# Fitting a helical minibinder to a mycobacterial transcriptional regulator

This site, on a transcriptional regulator from Mycobacteriales, mixes aromatic and aliphatic side chains with acidic and basic ones. A binder has to cover the greasy parts without leaving charges stranded away from water or a partner.

The target, possibly a single domain of the protein: MNGDNQARTSKERDTDKIVDAALELYAERGPSRVSLRQVAQHAGVNYGLIHQYVGSKDQLLELVFTRLSETWADAFSAADGTESAVAVLLRPKSDAYVRLLAHLILEGRDPGEFFKAPPALRELVRRLEDGGDEDARLQAAVLTCMSMGWGLFGPHVKDLADLSDSEGDVDAEAYAYLRRVFADRRASNATN

The starting minibinder, 64 residues long: MSPRGRREIRGAISLFDHILRFYRAVRERVRRTGSPFAAREARSLRTQLRYVEDLIRDLLEKFA

The predicted pose of the binder on its target:
Amino acid sequence: MNGDNQARTSKERDTDKIVDAALELYAERGPSRVSLRQVAQHAGVNYGLIHQYVGSKDQLLELVFTRLSETWADAFSAADGTESAVAVLLRPKSDAYVRLLAHLILEGRDPGEFFKAPPALRELVRRLEDGGDEDARLQAAVLTCMSMGWGLFGPHVKDLADLSDSEGDVDAEAYAYLRRVFADRRASNATN
Amino acid sequence: MSPRGRREIRGAISLFDHILRFYRAVRERVRRTGSPFAAREARSLRTQLRYVEDLIRDLLEKFA
């Protein structure tokens, strides 16, 4: 407990294994093609414990999305200005996150049902509306869509545009471009 | 530099350090296992690091 405050219980370790296994399997195969038994087997955790530790498949999906967003959640909650909040919103998403979203949407599911906390886009829209900037709502939505689209289609589009050999730099540049497009619109509107 | 600018840049640097720790951990998993899934995650984290680096650059230009 004390000096090893980061020591984890057996339940916490097994829950982490289950969430990590689900993340990988759901991103690779889609949630509809993965059972909780397969998750338990992949995690090396007794199937009988899986419901006790993570609940239903839907509750496990909530944990997976929470795990995927933890790094950036603190950054968004600390973001005071619109530029900082937009930067967090338009950030590169993990490959697993974008693939999981794509699977859910193509399977006819609403990914929003699995978010425990309000998504960053919803919170940004709330802030923009409170500040009277109603034109930015659509732009934020379109740019979010482009950010997700680059995460999913980027390898193909880079190949078509002859950008494939600089993948790491080009990807980061693409996301920074989206951030700057939003910033330029706001600067232009303030000038008028 | 303004107090607000210093706070925003400090936050971005802290975020960079946090992502870097995840990146190093995932890179070690790639070396140990050769997992294609881990390799894709490492690439995503590298992109996040470069994105935050660019954000820091933009903040420095704005508030310098």
């Amino acid at each position: 407990m004390n000096g090893d405050n980061q020591a984890r219980t057996s339940k916490e370790r097994d829950t982490d294994k289950i969430v990590d296994a689900a993340l990988e399997l759901y991103a690779e195969r889609g949630p509809s093609r993965v059972s909780l038994r397969q998750v338990a087997q992949h995690a090396g955790v007794n199937y009988g414990l899986i419901h006790q530790y993570v609940g239903s498949k839907d509750q496990l999906l909530e944990l997976v999305f929470t795990r995927l967003s933890e790094t950036w959640a603190d950054a968004f909650s600390a973001a005071d200005g619109t530029e900082s909040a937009v930067a967090v919103l338009l950030r590169p998403k993990s490959d697993a996150y974008v693939r999981l979203l794509a699977h859910l949407i193509l399977e006819g599911r609403d990914p929003g049902e699995f978010f425990k906390a309000p998504p960053a886009l919803r919170e940004l829209v709330r802030r923009l509306e409170d500040g009277g900037d109603e034109d930015a709502r659509l732009q934020a939505a379109v740019l979010t869509c482009m950010s997700m689209g680059w995460g999913l289609f980027g390898p193909h589009v880079k190949d078509l545009a002859d950008l494939s050999d600089s993948e790491g730099d080009v990807d980061a540049e693409a996301y920074a471009y989206l951030r700057r497009v939003f910033a330029d619109r706001r600067a232009s509107n303030a000038t008028n | 530099m303004s107090p607000r600018g210093r706070r925003e840049i400090r936050g971005a640097i802290s975020l960079f350090d946090h992502i870097l720790r995840f990146y190093r951990a995932v890179r070690e998993r790639v070396r140990r296992t050769g997992s294609p899934f881990a390799a894709r995650e490492a690439r995503s984290l590298r992109t996040q690091l470069r994105y935050v680096e660019d954000l820091i650059r933009d903040l420095l230009e704005k508030f310098a």

All structures and outcomes here come from computation, not from measurement. Each round makes several changes to the running best and is compared with it, so explanations for individual changes are inferences.

## The two helices and the surface around target Trp72

Round 1 puts glutamate in place of Ala25, arginine in place of Pro36 and tyrosine in place of Ala38. The design ranks higher and becomes the running best. Binder positions 25 and 36 have no lasting target contact before or after, and Tyr38 only grazes the target's Asp20 and Glu24. Elsewhere, binder Glu41 gains contact with target Ala96, while binder Tyr51 leaves target Trp72. These contacts do not clearly explain the gain.

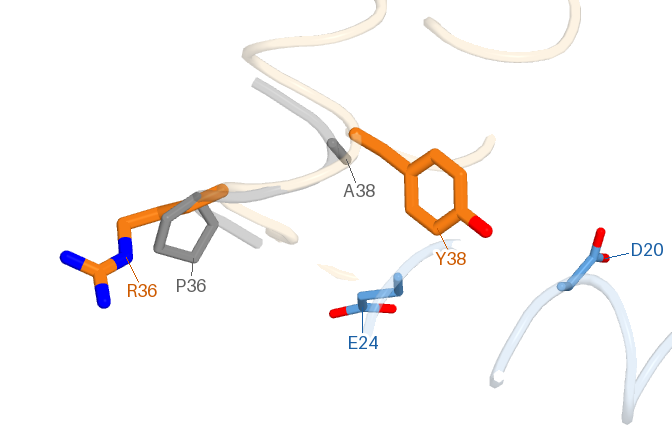
Tyrosine in place of Ala38 and arginine in place of Pro36, with old side chains gray, new ones orange, and target Asp20 and Glu24 blue. Dashes in these pictures mark polar contacts in a single prediction; the description keeps to bonds found in a majority of the models.

Round 2 tries phenylalanine in place of Leu15, glutamate in place of Arg50 and proline in place of Asp58. Predicted binding is weaker. Phe15 extends its reach to target Val88 and Arg91, but position 50 loses its salt bridge to target Asp169, and position 58 those to target Arg179 and Arg180. Proline may also distort the second helix.

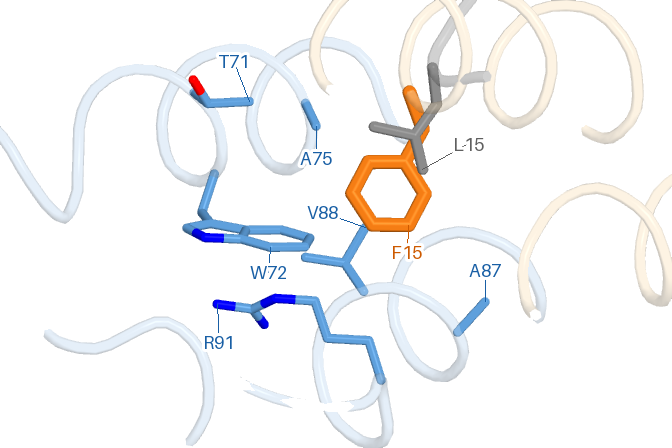
Phenylalanine in place of Leu15, with target Trp72, Ala75, Val88 and Arg91.

Round 3, with arginine in place of Leu15 and glutamate in place of Asp58, is predicted to be harmless but no better, and is not kept. Like leucine, Arg15 lies against target Trp72 and Ala75, and it adds a hydrogen bond to the backbone of target Thr71. Glu58 still pairs with target Arg179, though not Arg180. Both seem to preserve much of the old role.

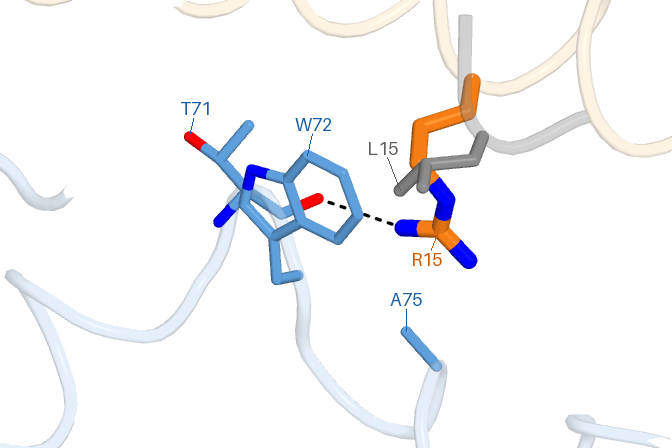
Arginine in place of Leu15, beside target Thr71, Trp72 and Ala75.

Round 4 brings serine in place of Arg40 and phenylalanine in place of Gln48. The pair is predicted to improve binding and is carried forward. Gln48 hydrogen-bonds to the target's Trp72 and Pro92 backbone, whereas Phe48 nestles among target Trp72, Val88, Arg91 and Pro92, a largely nonpolar setting that plausibly suits a ring. Ser40 trades salt bridges with target Glu28 and Asp95 for hydrogen bonds to Asp95 and the Ala96 backbone, and removes a positive charge near target Arg99. Either change could be responsible.

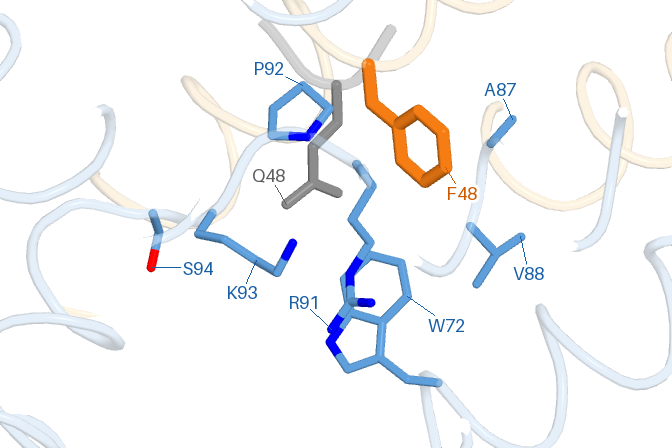
Phenylalanine in place of Gln48, among target Trp72, Val88, Arg91 and Pro92.

## The first helix and the polar edges

In round 5, methionine in place of Leu15 and asparagine in place of His18 rank lower. Met15 keeps the contacts leucine now has with target Ser84 and Val88, and adds Ala75. Asn18 loses histidine's hold on target Asp74, Ala75 and Ala78, which looks the likelier cost.

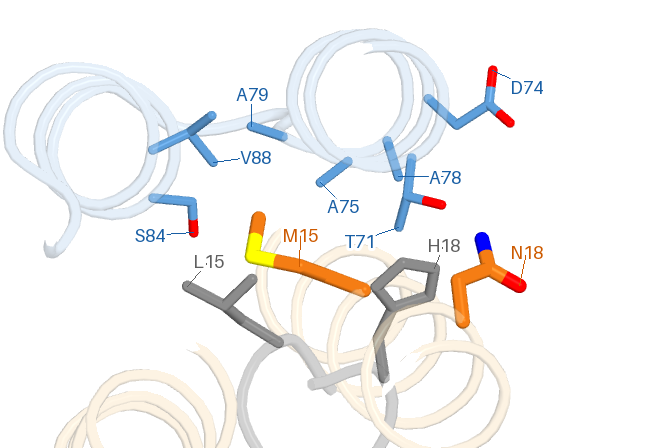
Methionine in place of Leu15 and asparagine in place of His18, with target Asp74, Ala75, Ala78, Ser84 and Val88.

Round 6 uses lysine in place of Leu15 and glutamate in place of Asp54. Predicted binding is much weaker. Lys15 hydrogen-bonds to target Ser84 but leaves Val88. Glu54 keeps aspartate's charge yet loses its salt bridges to target Arg179 and Arg180, suggesting that side-chain length matters there.

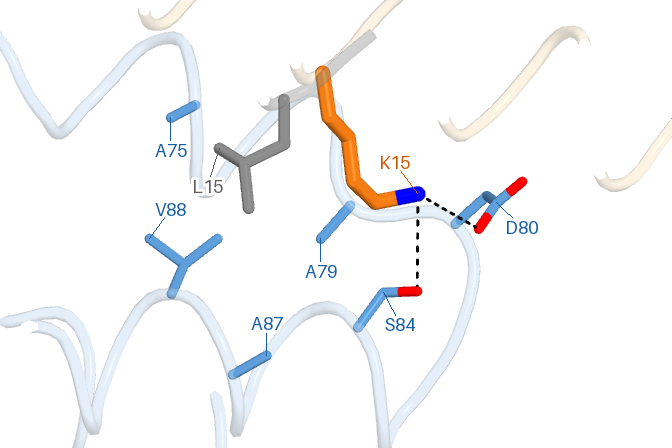
Lysine in place of Leu15, near target Ala79, Ser84 and Val88.

Round 7 puts glutamate in place of Ser40 and glutamine in place of Glu41, and is predicted to be very harmful. Glu40 pairs with target Arg99, but sets a negative charge beside target Asp95, serine's hydrogen-bond partner. Gln41 loses the hydrogen bond to target Ser94. With opposite charges so close on the target, attracting one can mean repelling the other.

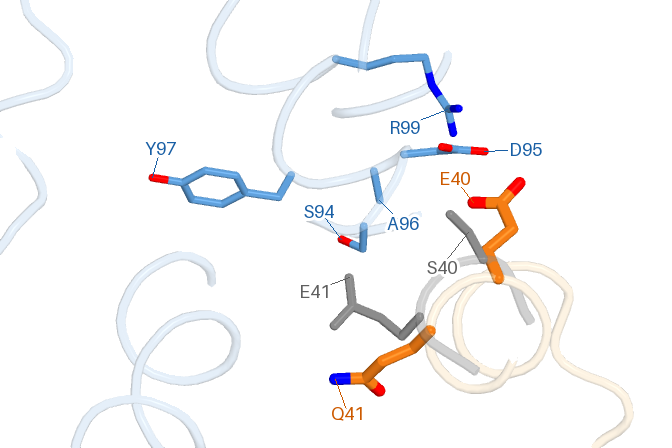
Glutamate in place of Ser40 and glutamine in place of Glu41, with target Ser94, Asp95 and Arg99.

Round 8 combines alanine in place of Glu8, tyrosine in place of Phe22 and glutamate in place of Tyr38. It ranks worse. Ala8 cannot make glutamate's hydrogen bonds to the target backbone at Thr82 and Glu83, and Glu38 drops those that Tyr38 now makes with target Asp20 and Arg67. Either ring at position 22 touches target Thr71, so the lost polar contacts are the more probable cause.

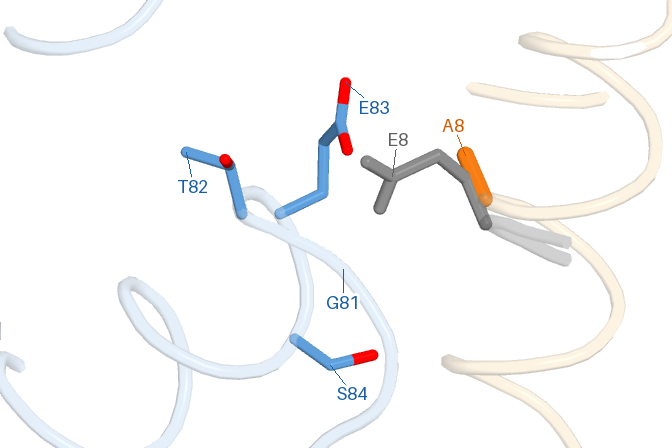
Alanine in place of Glu8, beside target Gly81, Thr82, Glu83 and Ser84.

## The length of the second helix

Round 9 introduces glutamate in place of Phe22 and valine in place of Tyr51. Predicted binding is stronger, and this becomes the running best. Val51 gives up tyrosine's contacts with target Ala87, Arg91, Pro92 and Arg179, and sits against Ala172, Tyr175 and Ala176. Binder Phe48 now reaches target Ala87, so a smaller neighbor may let that ring settle in. Glu22 only brushes target Thr71, and its contribution cannot be separated out.

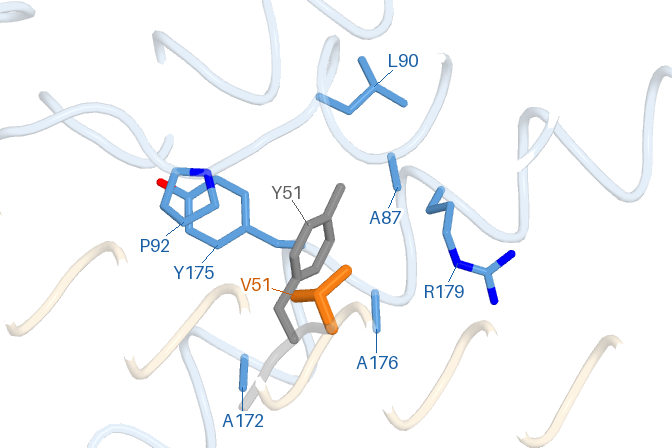
Valine in place of Tyr51, with target Ala87, Ala172, Tyr175 and Ala176.

Round 10, with glutamate in place of Arg4 and tyrosine in place of Phe37, ranks about the same, and the running best stands. Neither residue at position 4 engages the target consistently. Tyr37 retains target Leu23 and Ala96, leaves Leu68, and spreads over nearby polar residues, hydrogen-bonding to Glu28. The wider footprint brings no evident benefit.

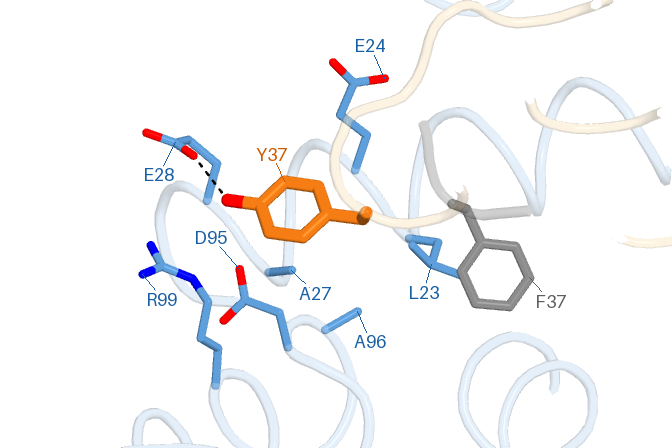
Tyrosine in place of Phe37, with target Leu23, Glu24, Glu28 and Ala96.

Round 11 tries leucine in place of Gly11 and asparagine in place of Leu55. It ranks far lower. Leu11 rests on target Asp80, which glycine only skims, while binder Glu8 loses its hydrogen bonds to the target backbone, perhaps displaced by the added bulk. Asn55 keeps leucine's contact with target Arg179 but not with Glu83.

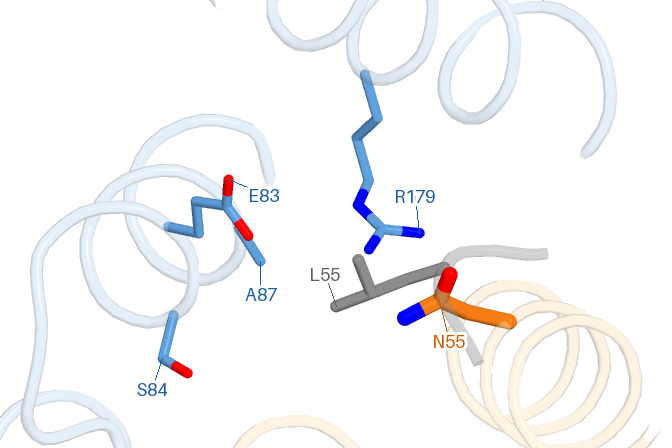
Asparagine in place of Leu55, near target Glu83 and Arg179.

In round 12, threonine in place of Ala12 and glutamine in place of Leu55 are predicted to impair binding. Position 12 loses its backbone hydrogen bond to target Ser84. Gln55 stays against target Arg179, but swaps leucine's snug contact with target Glu83 for a hydrogen bond to its backbone. That bond may not repay the cost of taking an amide out of water.

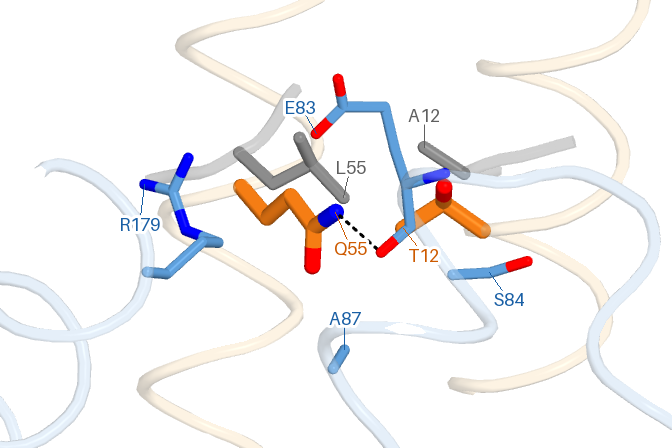
Glutamine in place of Leu55 and threonine in place of Ala12, with target Glu83, Ser84 and Arg179.

Round 13 puts methionine in place of both Ala12 and Phe37, and ranks far worse. The binder cannot be placed reliably on the target, so there are no new contacts to interpret. Ala12 lies close against target Ser84 and Phe37 covers target Leu23, Leu68 and Ala96, and either fit might be disturbed.

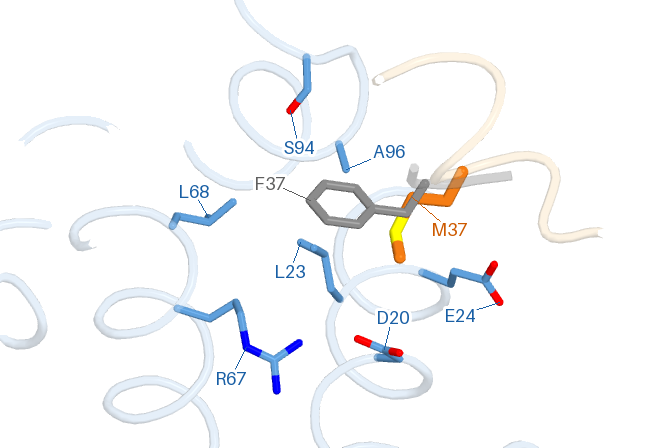
Methionine in place of Phe37, with target Leu23, Leu68 and Ala96.

## The face toward the target's Arg91 to Ser94 loop

Round 14 brings tryptophan in place of Ser44 and phenylalanine in place of Leu55. Predicted binding is far weaker. Where serine hardly meets the target, Trp44 contacts its Pro92, Asp95, Asp171 and Tyr175, and Phe55 adds target Ser84. However, binder Thr47 loses target Tyr175 and binder Leu59 loses target Glu83. The large rings may be crowding out their neighbors.

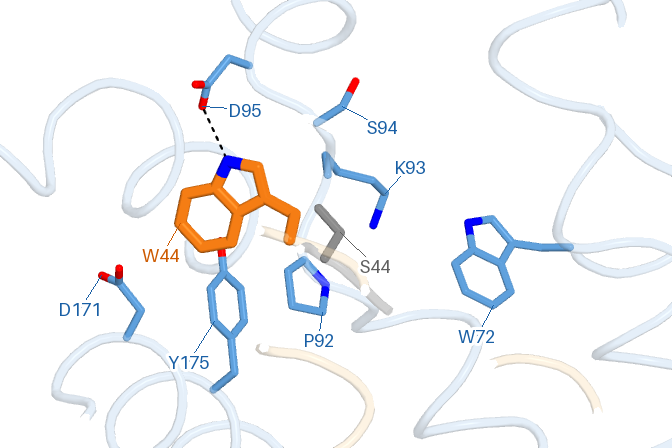
Tryptophan in place of Ser44, among target Pro92, Asp95, Asp171 and Tyr175.

Round 15, with aspartate in place of Glu41 and arginine in place of Leu55, is predicted to impair binding severely. The shorter Asp41 loses glutamate's hydrogen bond to target Trp72 and bonds to the target's Ser94 and Asp95 backbone. Arg55 forms a salt bridge with target Glu83 but leaves Arg179, possibly through repulsion. The binder shifts on the target, and its Glu8 loses hold of the target backbone.

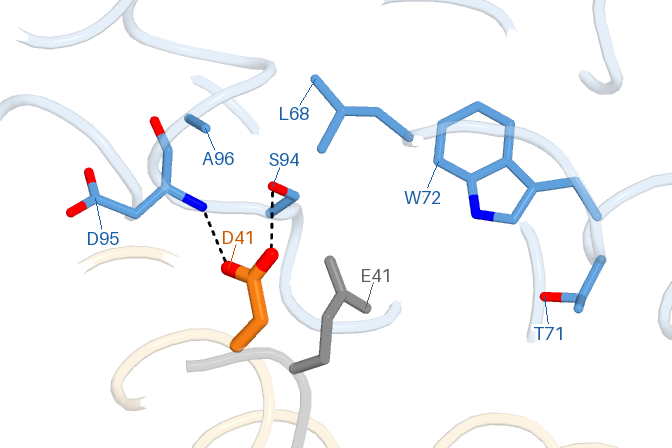
Aspartate in place of Glu41, with target Trp72, Ser94 and Asp95.

Round 16 combines isoleucine in place of Glu41, valine in place of Leu45 and methionine in place of Arg46. It ranks much lower. Ile41 cannot hydrogen-bond through its side chain to target Trp72, and Val45 loses leucine's contact with target Thr71 and Trp72. Position 46 has no stable contact either way, so a looser fit around that tryptophan is a reasonable explanation.

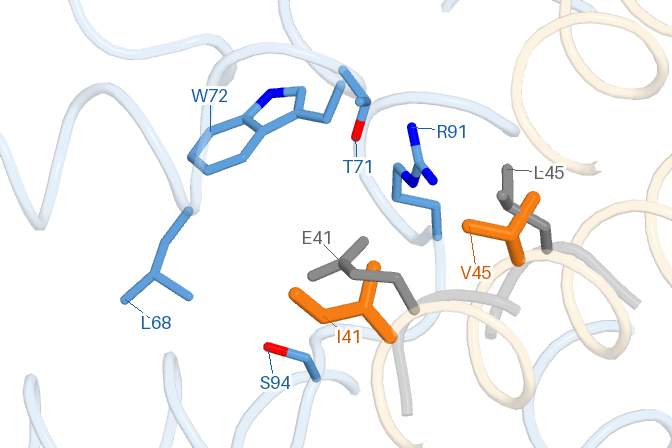
Isoleucine in place of Glu41 and valine in place of Leu45, with target Thr71, Trp72, Arg91 and Ser94.

Round 17 puts glutamate in place of Phe48 and phenylalanine in place of Val51, and is predicted to be strongly harmful. Glu48 gains a salt bridge to target Arg91 but abandons Trp72, Ala87 and Val88. Phe51 reaches further than valine, to target Ala87, Leu90 and Arg179. The likely problem is a charge where the ring used to cover nonpolar surface, though renewed bulk at 51 may contribute.

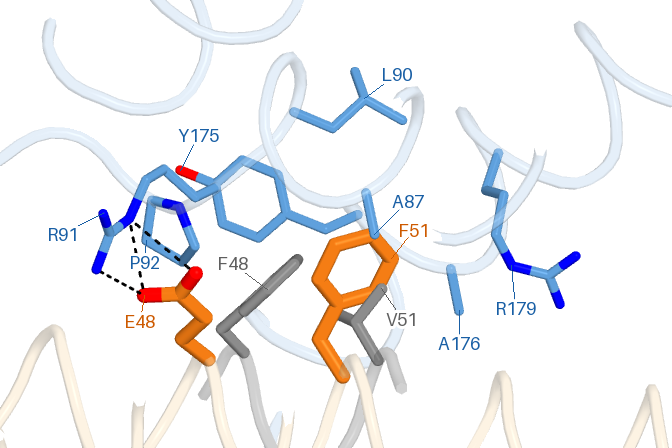
Phenylalanine in place of Val51 and glutamate in place of Phe48, with target Ala87, Arg91, Pro92 and Tyr175.

## The whole interface

The overall best is the design from round 9, which carries the changes of rounds 1, 4 and 9 and ranks far higher than the start.

Its sequence: MSPRGRREIRGAISLFDHILREYREVRERVRRTGSRFYASEARSLRTFLRVVEDLIRDLLEKFA

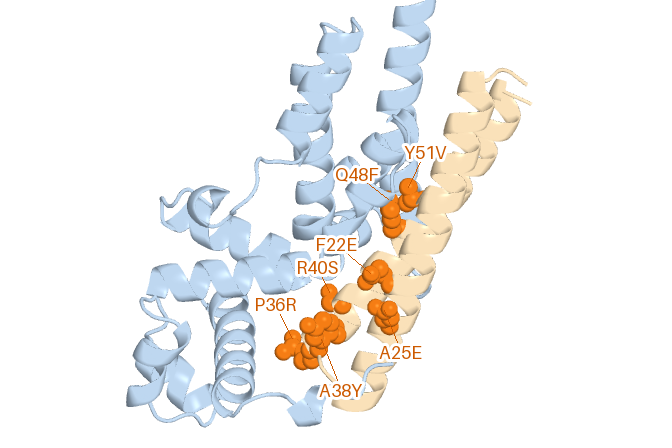
The final complex, with the target pale blue, the binder pale orange and the side chains that differ from the start as orange spheres.

The predictions favor a nonpolar center with side chains sized to fit. Binder Phe48 covers the target's Trp72, Ala87, Val88, Arg91 and Pro92, with Leu45 on one side and a compact Val51 on the other. They also favor leucine at binder position 55, between target Glu83 and Arg179, and glutamate at 41, within hydrogen-bonding reach of target Trp72. Every design replacing either ranks lower, although always with other changes alongside.

Around that center, the favored binder pairs Arg50 with target Asp169, and Asp54 and an acid at 58 with the target's Arg179 and Arg180 patch. It has an aromatic ring at 37 and a small, neutral serine at 40. Its first helix keeps Glu8 for the target backbone, small residues at 11 and 12, Leu15 and His18, though arginine at 15 appears tolerated in an earlier background.

The predictions argue against a charge at binder position 48, an acid at 40, extra bulk at 11, 12 or 44, and changes that break the outer salt bridges. A new contact is a poor guide by itself, because several lower-ranked designs gain one while giving up others.